# A nanobody against a BrnT family toxin

A histidine sits beside a lysine on one helix of the target, a bacterial BrnT family toxin, at the edge of a sheet of largely hydrophobic side chains. The binder facing this surface is a nanobody (VHH). Nothing here has been measured: the structures and the effects of mutations are all model predictions.

Target sequence: MRIEEFIWLPGIIEKILSKHHVTPEAAEQIFYNRPHYRLLEKGRIHGEDMYTASGQTDAGRYLIIFFIIKPSNKALIISARDMDRSERKYYGRKT

Starting nanobody: DVQLQASGGGSVQAGGSLRLSCVASQNISDKYLKGWYRQVPGSQRERVALIHEFFALYAGSVEGRFTISRDNAKNSIYLQMNNLKPEDSAVYYCRAFYIRDYWGQGTQVTVSS

The predicted pose of the binder on its target:
Amino acid sequence: MRIEEFIWLPGIIEKILSKHHVTPEAAEQIFYNRPHYRLLEKGRIHGEDMYTASGQTDAGRYLIIFFIIKPSNKALIISARDMDRSERKYYGRKT
Amino acid sequence: DVQLQASGGGSVQAGGSLRLSCVASQNISDKYLKGWYRQVPGSQRERVALIHEFFALYAGSVEGRFTISRDNAKNSIYLQMNNLKPEDSAVYYCRAFYIRDYWGQGTQVTVSS
Repeated sequence: MRIEEFIWLPGIIEKILSKHHVTPEAAEQIFYNRPHYRLLEKGRIHGEDMYTASGQTDAGRYLIIFFIIKPSNKALIISARDMDRSERKYYGRKT
Repeated sequence: DVQLQASGGGSVQAGGSLRLSCVASQNISDKYLKGWYRQVPGSQRERVALIHEFFALYAGSVEGRFTISRDNAKNSIYLQMNNLKPEDSAVYYCRAFYIRDYWGQGTQVTVSS
């Protein structure tokens, strides 16, 4: 899967930044740094499948991104945060 | 393993309200992606509402009428359903995801005209 554009809903950037200190740039780096994708749900209508993308930023920070795939390989970001210890263990087994 | 128990379904006339509850057998913190889904026999299960921390996303057909919430101290996920319509009739399932995916057994909602 190749993500080409990102959709940021109003207020999501502010919440992710204030709660998790994750900038849009850091979250977007995950998608360029060979992330591990998990399909969480197939949508009823195309452009509604939900995934996580787990990976590291350029600086090595471990993030997990929740998103919905949209037409033309756009990602609608719904959440982004640091992985905790258990999530990092799971991620390490996949990489 | 987390076990989810959904409740609060029932029969109501159109325009009425119901509040669905989902209780987890263990603590489900804000790290969990939480949601409500519904299914009518013969159709695929569809997403109704999601919550992760303070972000909530709704299906267009329920936006403005339904509200998802959670109470982490009670290990609970809620769906407040207002202005119910006959097309809202379905089995409603709660979901929690953290590393593994957990689903409740479902609770029936029936809305009569």

Residues are numbered sequentially along each chain, not by an antibody scheme. Every mutation is in the binder, and each round is compared with the current lead, initially the starting nanobody.

## Aromatic side chains in CDR3 and CDR2

Round 1 makes Y98G in CDR3, where the tyrosine lies against target D84 and E87 and hydrogen-bonds to D84. Predicted affinity decreases. The variant has no reliable modelled placement; glycine probably both empties the contact and loosens the loop.

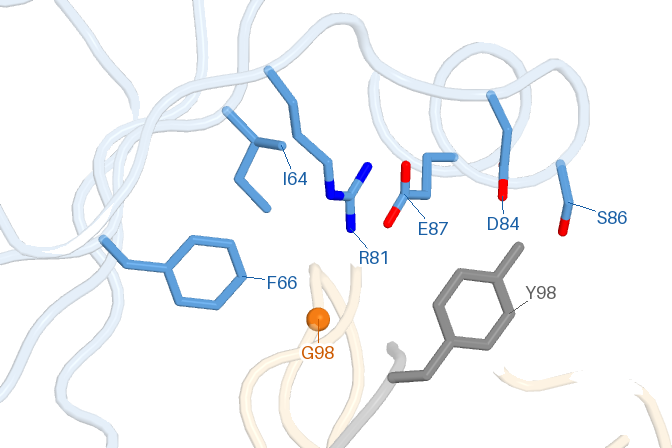
Y98G near target F66, D84 and E87, with the old side chain gray, the new one orange and target residues blue. Only one of the repeated predictions is pictured each time, with dashes for its possible hydrogen bonds; the text counts only contacts that most of the models share.

Round 2 tries F54Y in CDR2, whose phenylalanine rests against target K15 and K19. The variant ranks worse, and its docking is uncertain. Lysine stems are hydrocarbon, so they may suit a plain ring better than one with a hydroxyl.

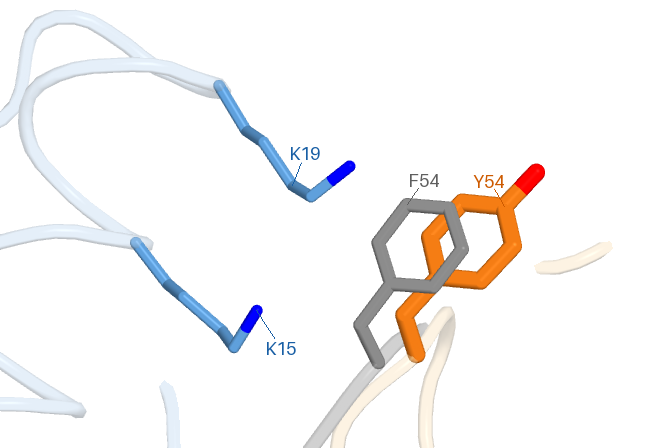
F54Y beside target K15 and K19.

## Around the K19 and H20 helix, and across to CDR3

Round 3 introduces D30E at a CDR1 position with no consistent target contact. Predicted affinity increases greatly, making this the current lead. E30 forms a salt bridge with target K19, plausibly because an extra methylene lets the carboxylate reach it. The pose also shifts: binder H52 trades target S79 for I78, binder E53 gains a hydrogen bond to S79, and binder K31 comes near the like-charged target R81. The gain may therefore extend beyond the bridge.

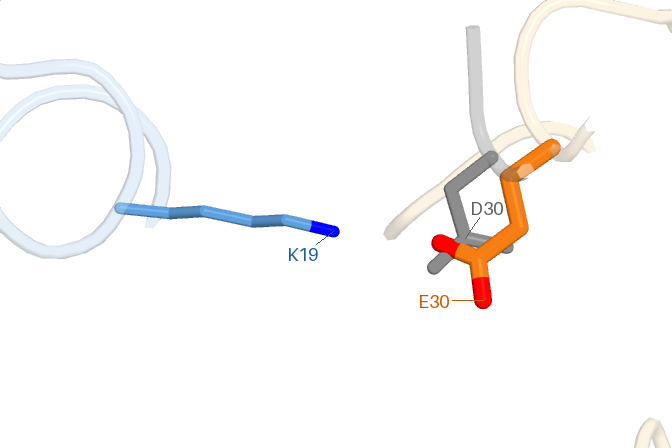
D30E with target K19.

Round 4 tests E53S in CDR2, where glutamate touches target H20 and hydrogen-bonds to both H20 and S79. The variant is predicted to bind far more weakly. Serine keeps only the H20 hydrogen bond, and binder E30 loses its bridge to K19. Losing a negative charge near target K19 and R81 is a likely cause.

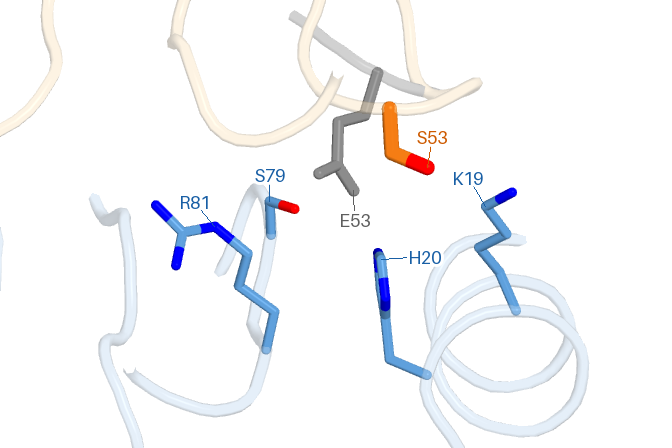
E53S among target K19, H20, S79 and R81.

Round 5 makes I99L in CDR3, where isoleucine only grazes target R38. It ranks much worse. Leucine actually adds a backbone hydrogen bond to R38 and contacts with target S86 and E87, though CDR2 loses touch with target L76 and I78. The contacts do not clearly explain the drop.

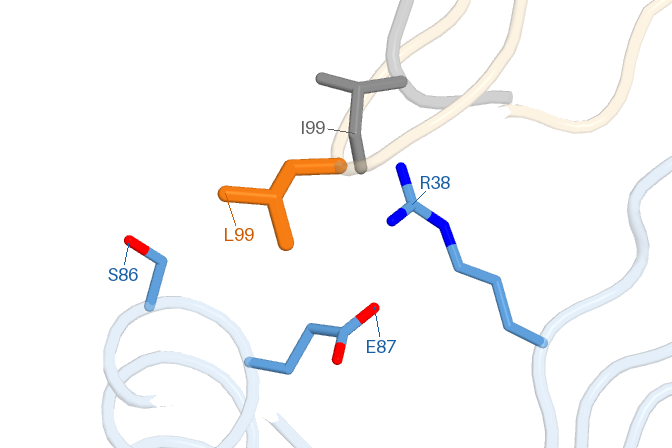
I99L with target R38, S86 and E87.

Round 6 combines H52L and E53H. The original histidine lies against target F66 and I78, and the glutamate bonds to H20 and S79. Predicted affinity decreases. L52 retains only F66, while H53 leaves H20, touches F66 and bonds to S79. The E30 bridge disappears again. Removing the acid may matter, but the two effects cannot be separated.

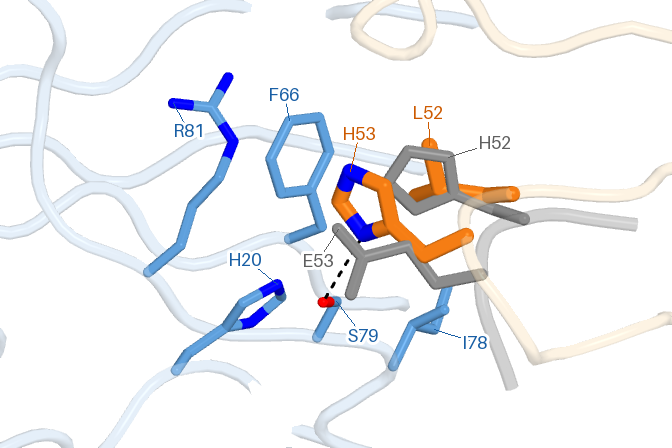
H52L and E53H near target H20, F66, I78 and S79.

Round 7 replaces the same glutamate, partner of target H20 and S79, through E53N. Binding is predicted to be much weaker. Asparagine preserves both hydrogen bonds, yet the pose shifts and the E30 bridge is lost. This suggests that hydrogen bonding without the charge is not enough here.

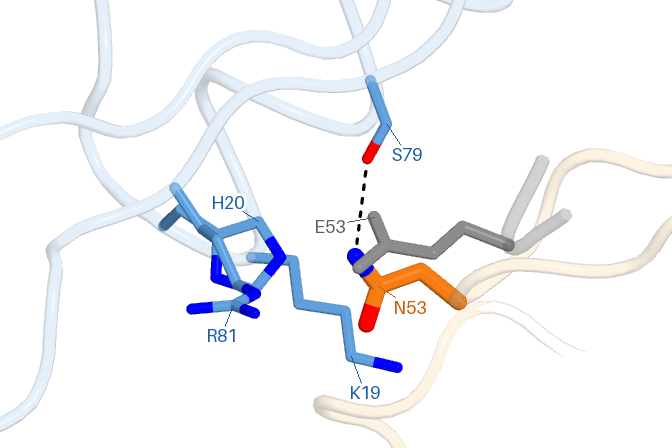
E53N with target K19, H20, S79 and R81.

## The sheet face and its neighbours

Round 8 pairs L50Y with F54Y, altering CDR2 residues that touch target M50 and the K15/K19 pair, respectively. The design ranks far worse, with no dependable docked arrangement. F54Y was already unfavourable in the starting nanobody; tyrosine at 50 might add crowding, but is not tested alone.

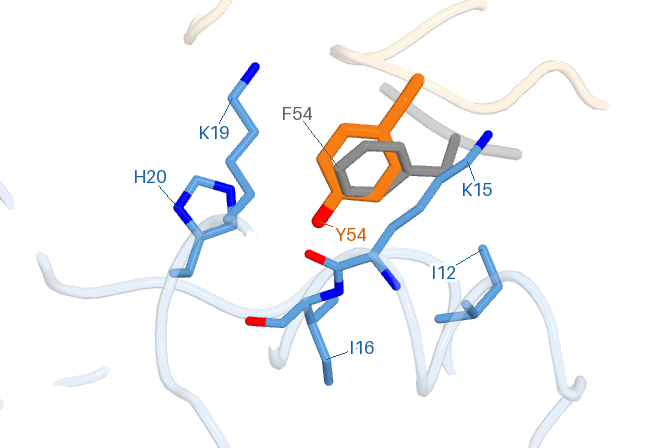
F54Y beside target I12, K15, I16, K19 and H20.

Round 9 makes L50E and R95Y. The leucine touches target M50, and the CDR3 arginine forms a salt bridge with target E41. Predicted affinity falls steeply, and the binder cannot be placed with confidence. Putting a charge against methionine and removing a partner of E41 could each be responsible.

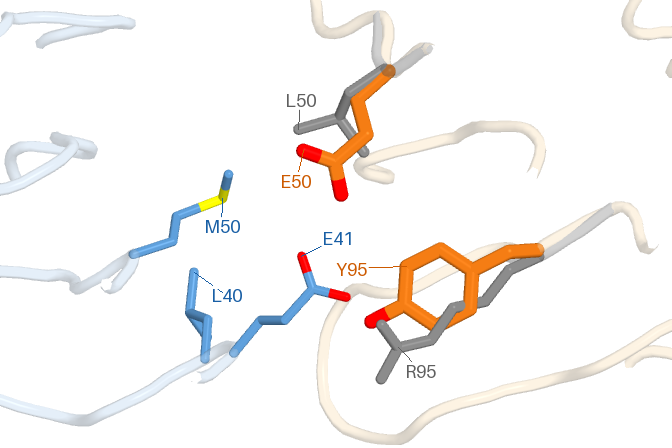
L50E and R95Y, overlaid on the earlier design's pose, with target L40, E41 and M50.

Round 10 exchanges the CDR3 rings with F97Y and Y98F. F97 contacts target L40 and E41. In the current lead, Y98 lies against target L40 and F66, bonding to R38 through its backbone and to E87 as well. The pair is predicted to bind much more weakly. Y97 adds a hydrogen bond to E41, while F98 keeps its contacts except the bond to E87. That missing hydroxyl is a plausible cost, though either mutation could contribute.

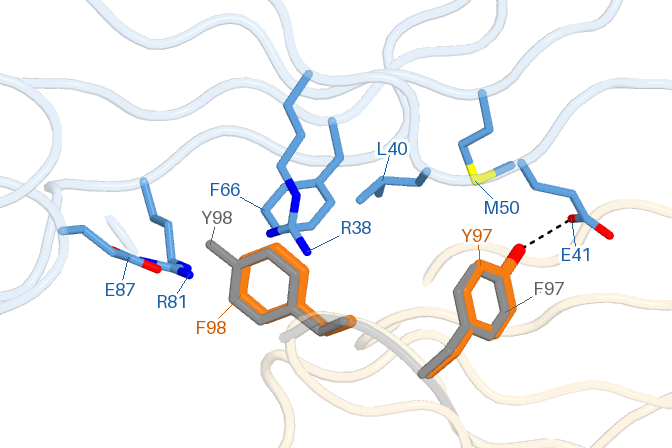
F97Y and Y98F with target R38, L40, E41, F66 and E87.

Round 11 tries Y98R on the same tyrosine, which links target R38, L40, F66 and E87. This ranks far worse and yields no trustworthy pose. Arginine could in principle pair with E87, but probably fits poorly on the hydrophobic patch and near the positive R38.

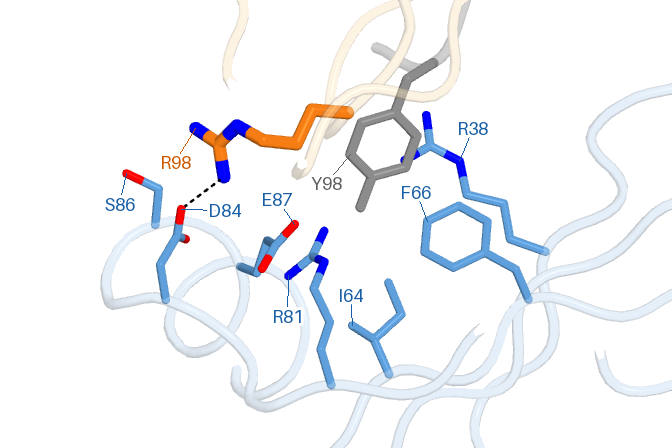
Y98R among target R38, I64, F66 and E87.

Round 12 applies L50G and F54P to the residues touching target M50 and K15/K19. Predicted affinity decreases sharply, and the binding geometry is unresolved. Both mutations remove hydrophobic surface, and either could disturb the CDR2 backbone.

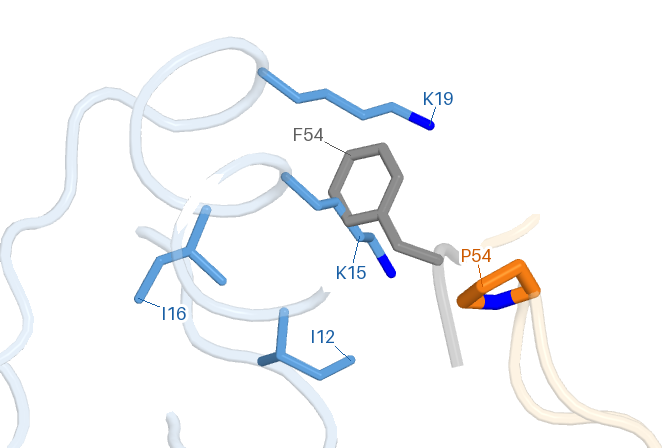
F54P beside target I12, K15, I16 and K19.

Round 13 combines F54L and F97E, replacing the ring against target K15 and K19 and the ring against L40 and E41. The result ranks much worse, again without a reliable placement. Leucine may cover the lysines less well, and glutamate may be repelled by E41; neither is isolated.

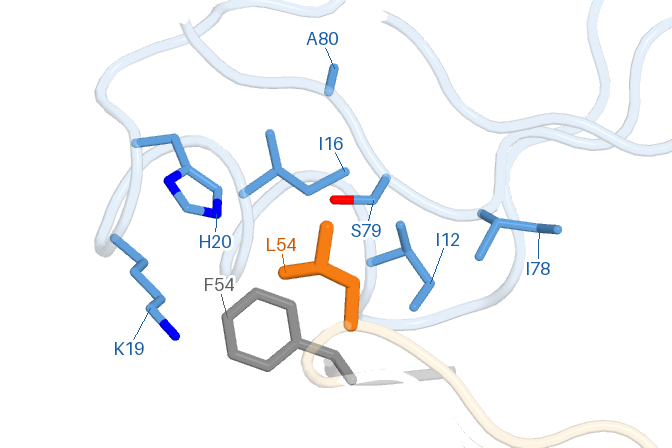
F54L, overlaid on the earlier design's pose, near target I12, I16, K19 and H20.

Round 14 changes F97 alone, with F97L, at its contact with target L40 and E41. Predicted binding becomes far weaker. Leucine keeps only L40; elsewhere, binder L33 loses target F66 and the E30 bridge breaks. Hydrophobicity alone seems insufficient, and the broad ring may help seat the whole binder.

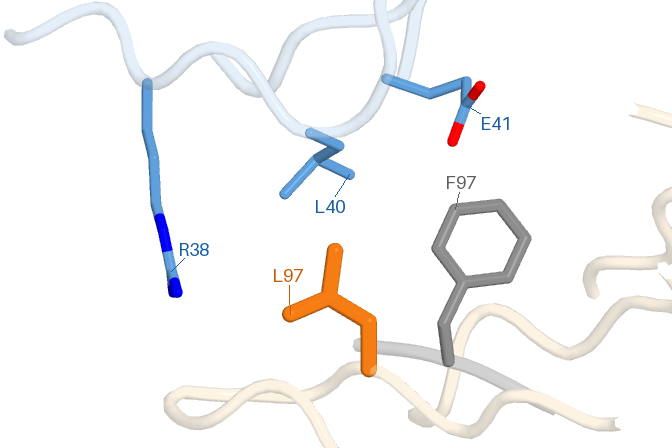
F97L with target R38, L40 and E41.

Round 15 joins Y98F with I99N. The tyrosine touches target L40 and F66 and bonds to R38 and E87, while the isoleucine just brushes R38. Predicted affinity drops greatly. F98 adds contact with target I64 and still touches E87 but cannot hydrogen-bond to it; N99 bonds to R38. As in round 10, the lost hydroxyl is suspect, although position 99 is also sensitive on its own.

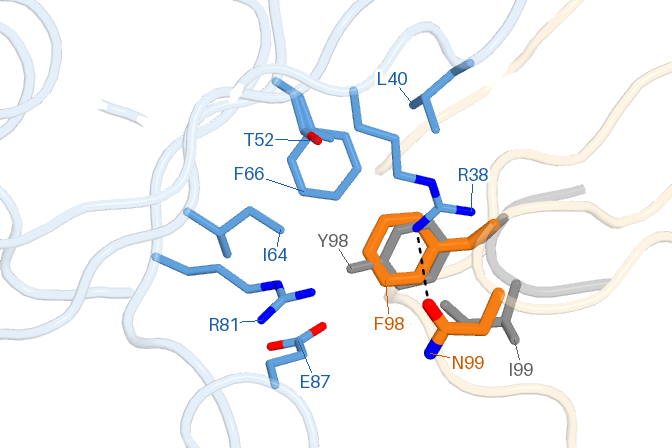
Y98F and I99N near target R38, L40, I64, F66 and E87.

## The rim of CDR3 and the length of CDR2

Round 16 reverses a CDR3 charge with R100D, where arginine has no lasting contact with the target. The variant is predicted to bind more tightly and becomes the current lead. D100 has no lasting contact either. Binder F55 gains target I12, and Y98 loses its backbone bond to R38. These changes offer no clear explanation, though less positive charge might suit a site rich in lysine and arginine.

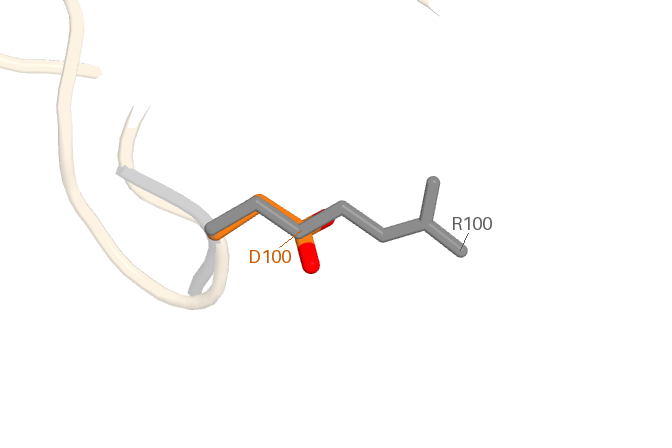
R100D, with no target residue close enough to be drawn.

Round 17 makes L57D in CDR2, where leucine rests against target I68. It ranks far worse, and no convincing complex emerges. A carboxylate beside isoleucine would probably shed water without gaining a polar partner.

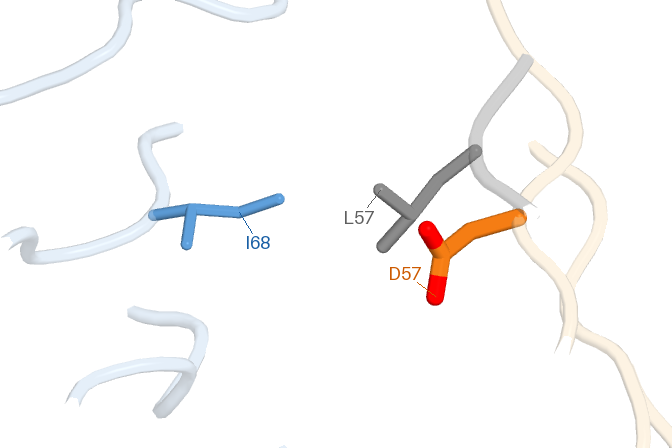
L57D with target I68.

Round 18 brings E53D and A56I together. The glutamate bonds to target H20 and S79, whereas the alanine makes no persistent target contact. Predicted affinity increases, and both mutations enter the current lead. D53 keeps both hydrogen bonds, fits against H20 and S79, and adds a salt bridge to target K19; I56 remains without a persistent contact. The shorter acid offers a plausible explanation, consistent with the earlier neutral replacements, but an indirect contribution from I56 cannot be excluded.

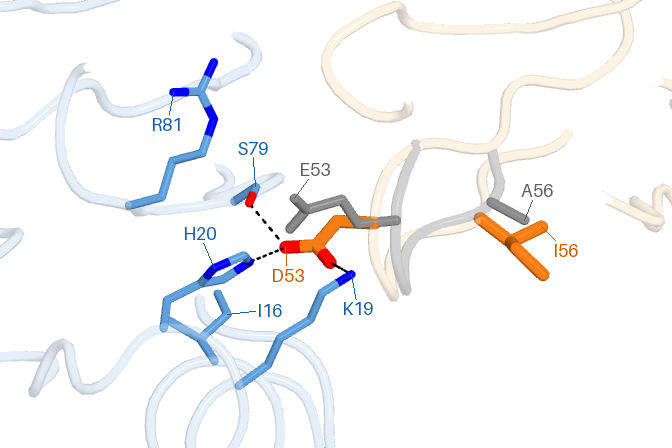
E53D and A56I, with target I16, K19, H20, S79 and R81.

Round 19 tests F55V in CDR2, whose ring spans target L9, I68, L76, I77 and I78. Predicted affinity is essentially unchanged, so the current lead keeps phenylalanine. Valine touches L9, I12 and I78, suggesting that this hydrophobic patch can accept a smaller side chain.

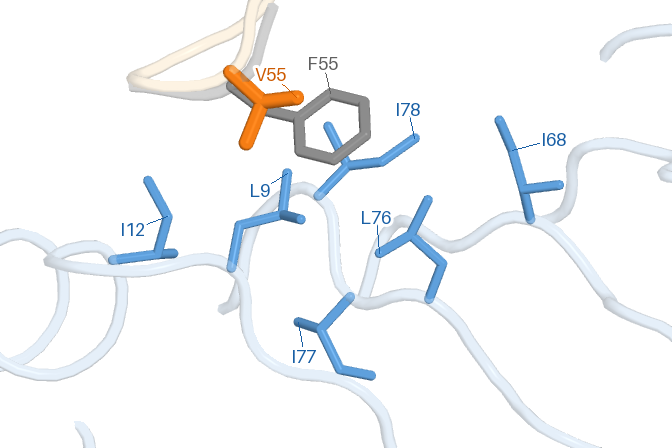
F55V among target L9, I12, I68, L76, I77 and I78.

## The whole interface

The best design overall comes from round 18 and carries D30E, E53D, A56I and R100D. It ranks far better than the starting nanobody, and its interface is predicted with confidence.

Final nanobody: DVQLQASGGGSVQAGGSLRLSCVASQNISEKYLKGWYRQVPGSQRERVALIHDFFILYAGSVEGRFTISRDNAKNSIYLQMNNLKPEDSAVYYCRAFYIDDYWGQGTQVTVSS

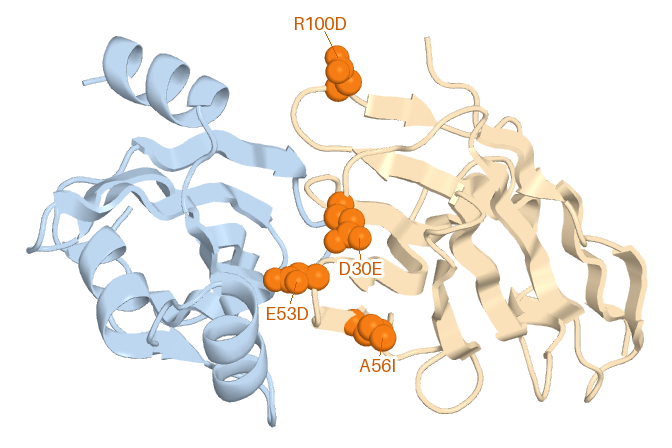
The final complex, with the target pale blue, the binder pale orange and side chains that differ from the start as orange spheres.

The predictions favor acids facing the target's K19 and H20 helix: glutamate at binder position 30 to reach K19, and an acid at 53 to bond with H20 and S79. Aspartate there, tested together with I56, also reaches K19. Away from direct contact, they prefer aspartate to arginine at 100.

They also favor keeping binder F54 against target K15 and K19, F97 against L40, and Y98 with its ring on F66 and its hydroxyl available to E87. Binder position 57 suits a hydrophobic side chain against target I68, 99 prefers isoleucine to leucine, and 55 accepts phenylalanine or valine. Binder L50 against target M50, H52 against F66 and I78, and R95 paired with E41 are reasonable to retain, although they were only changed in combinations. What the predictions discourage is neutralising position 53, putting charges against the hydrophobic sheet, and replacing the rings at 54, 97 and 98, even with close chemical relatives.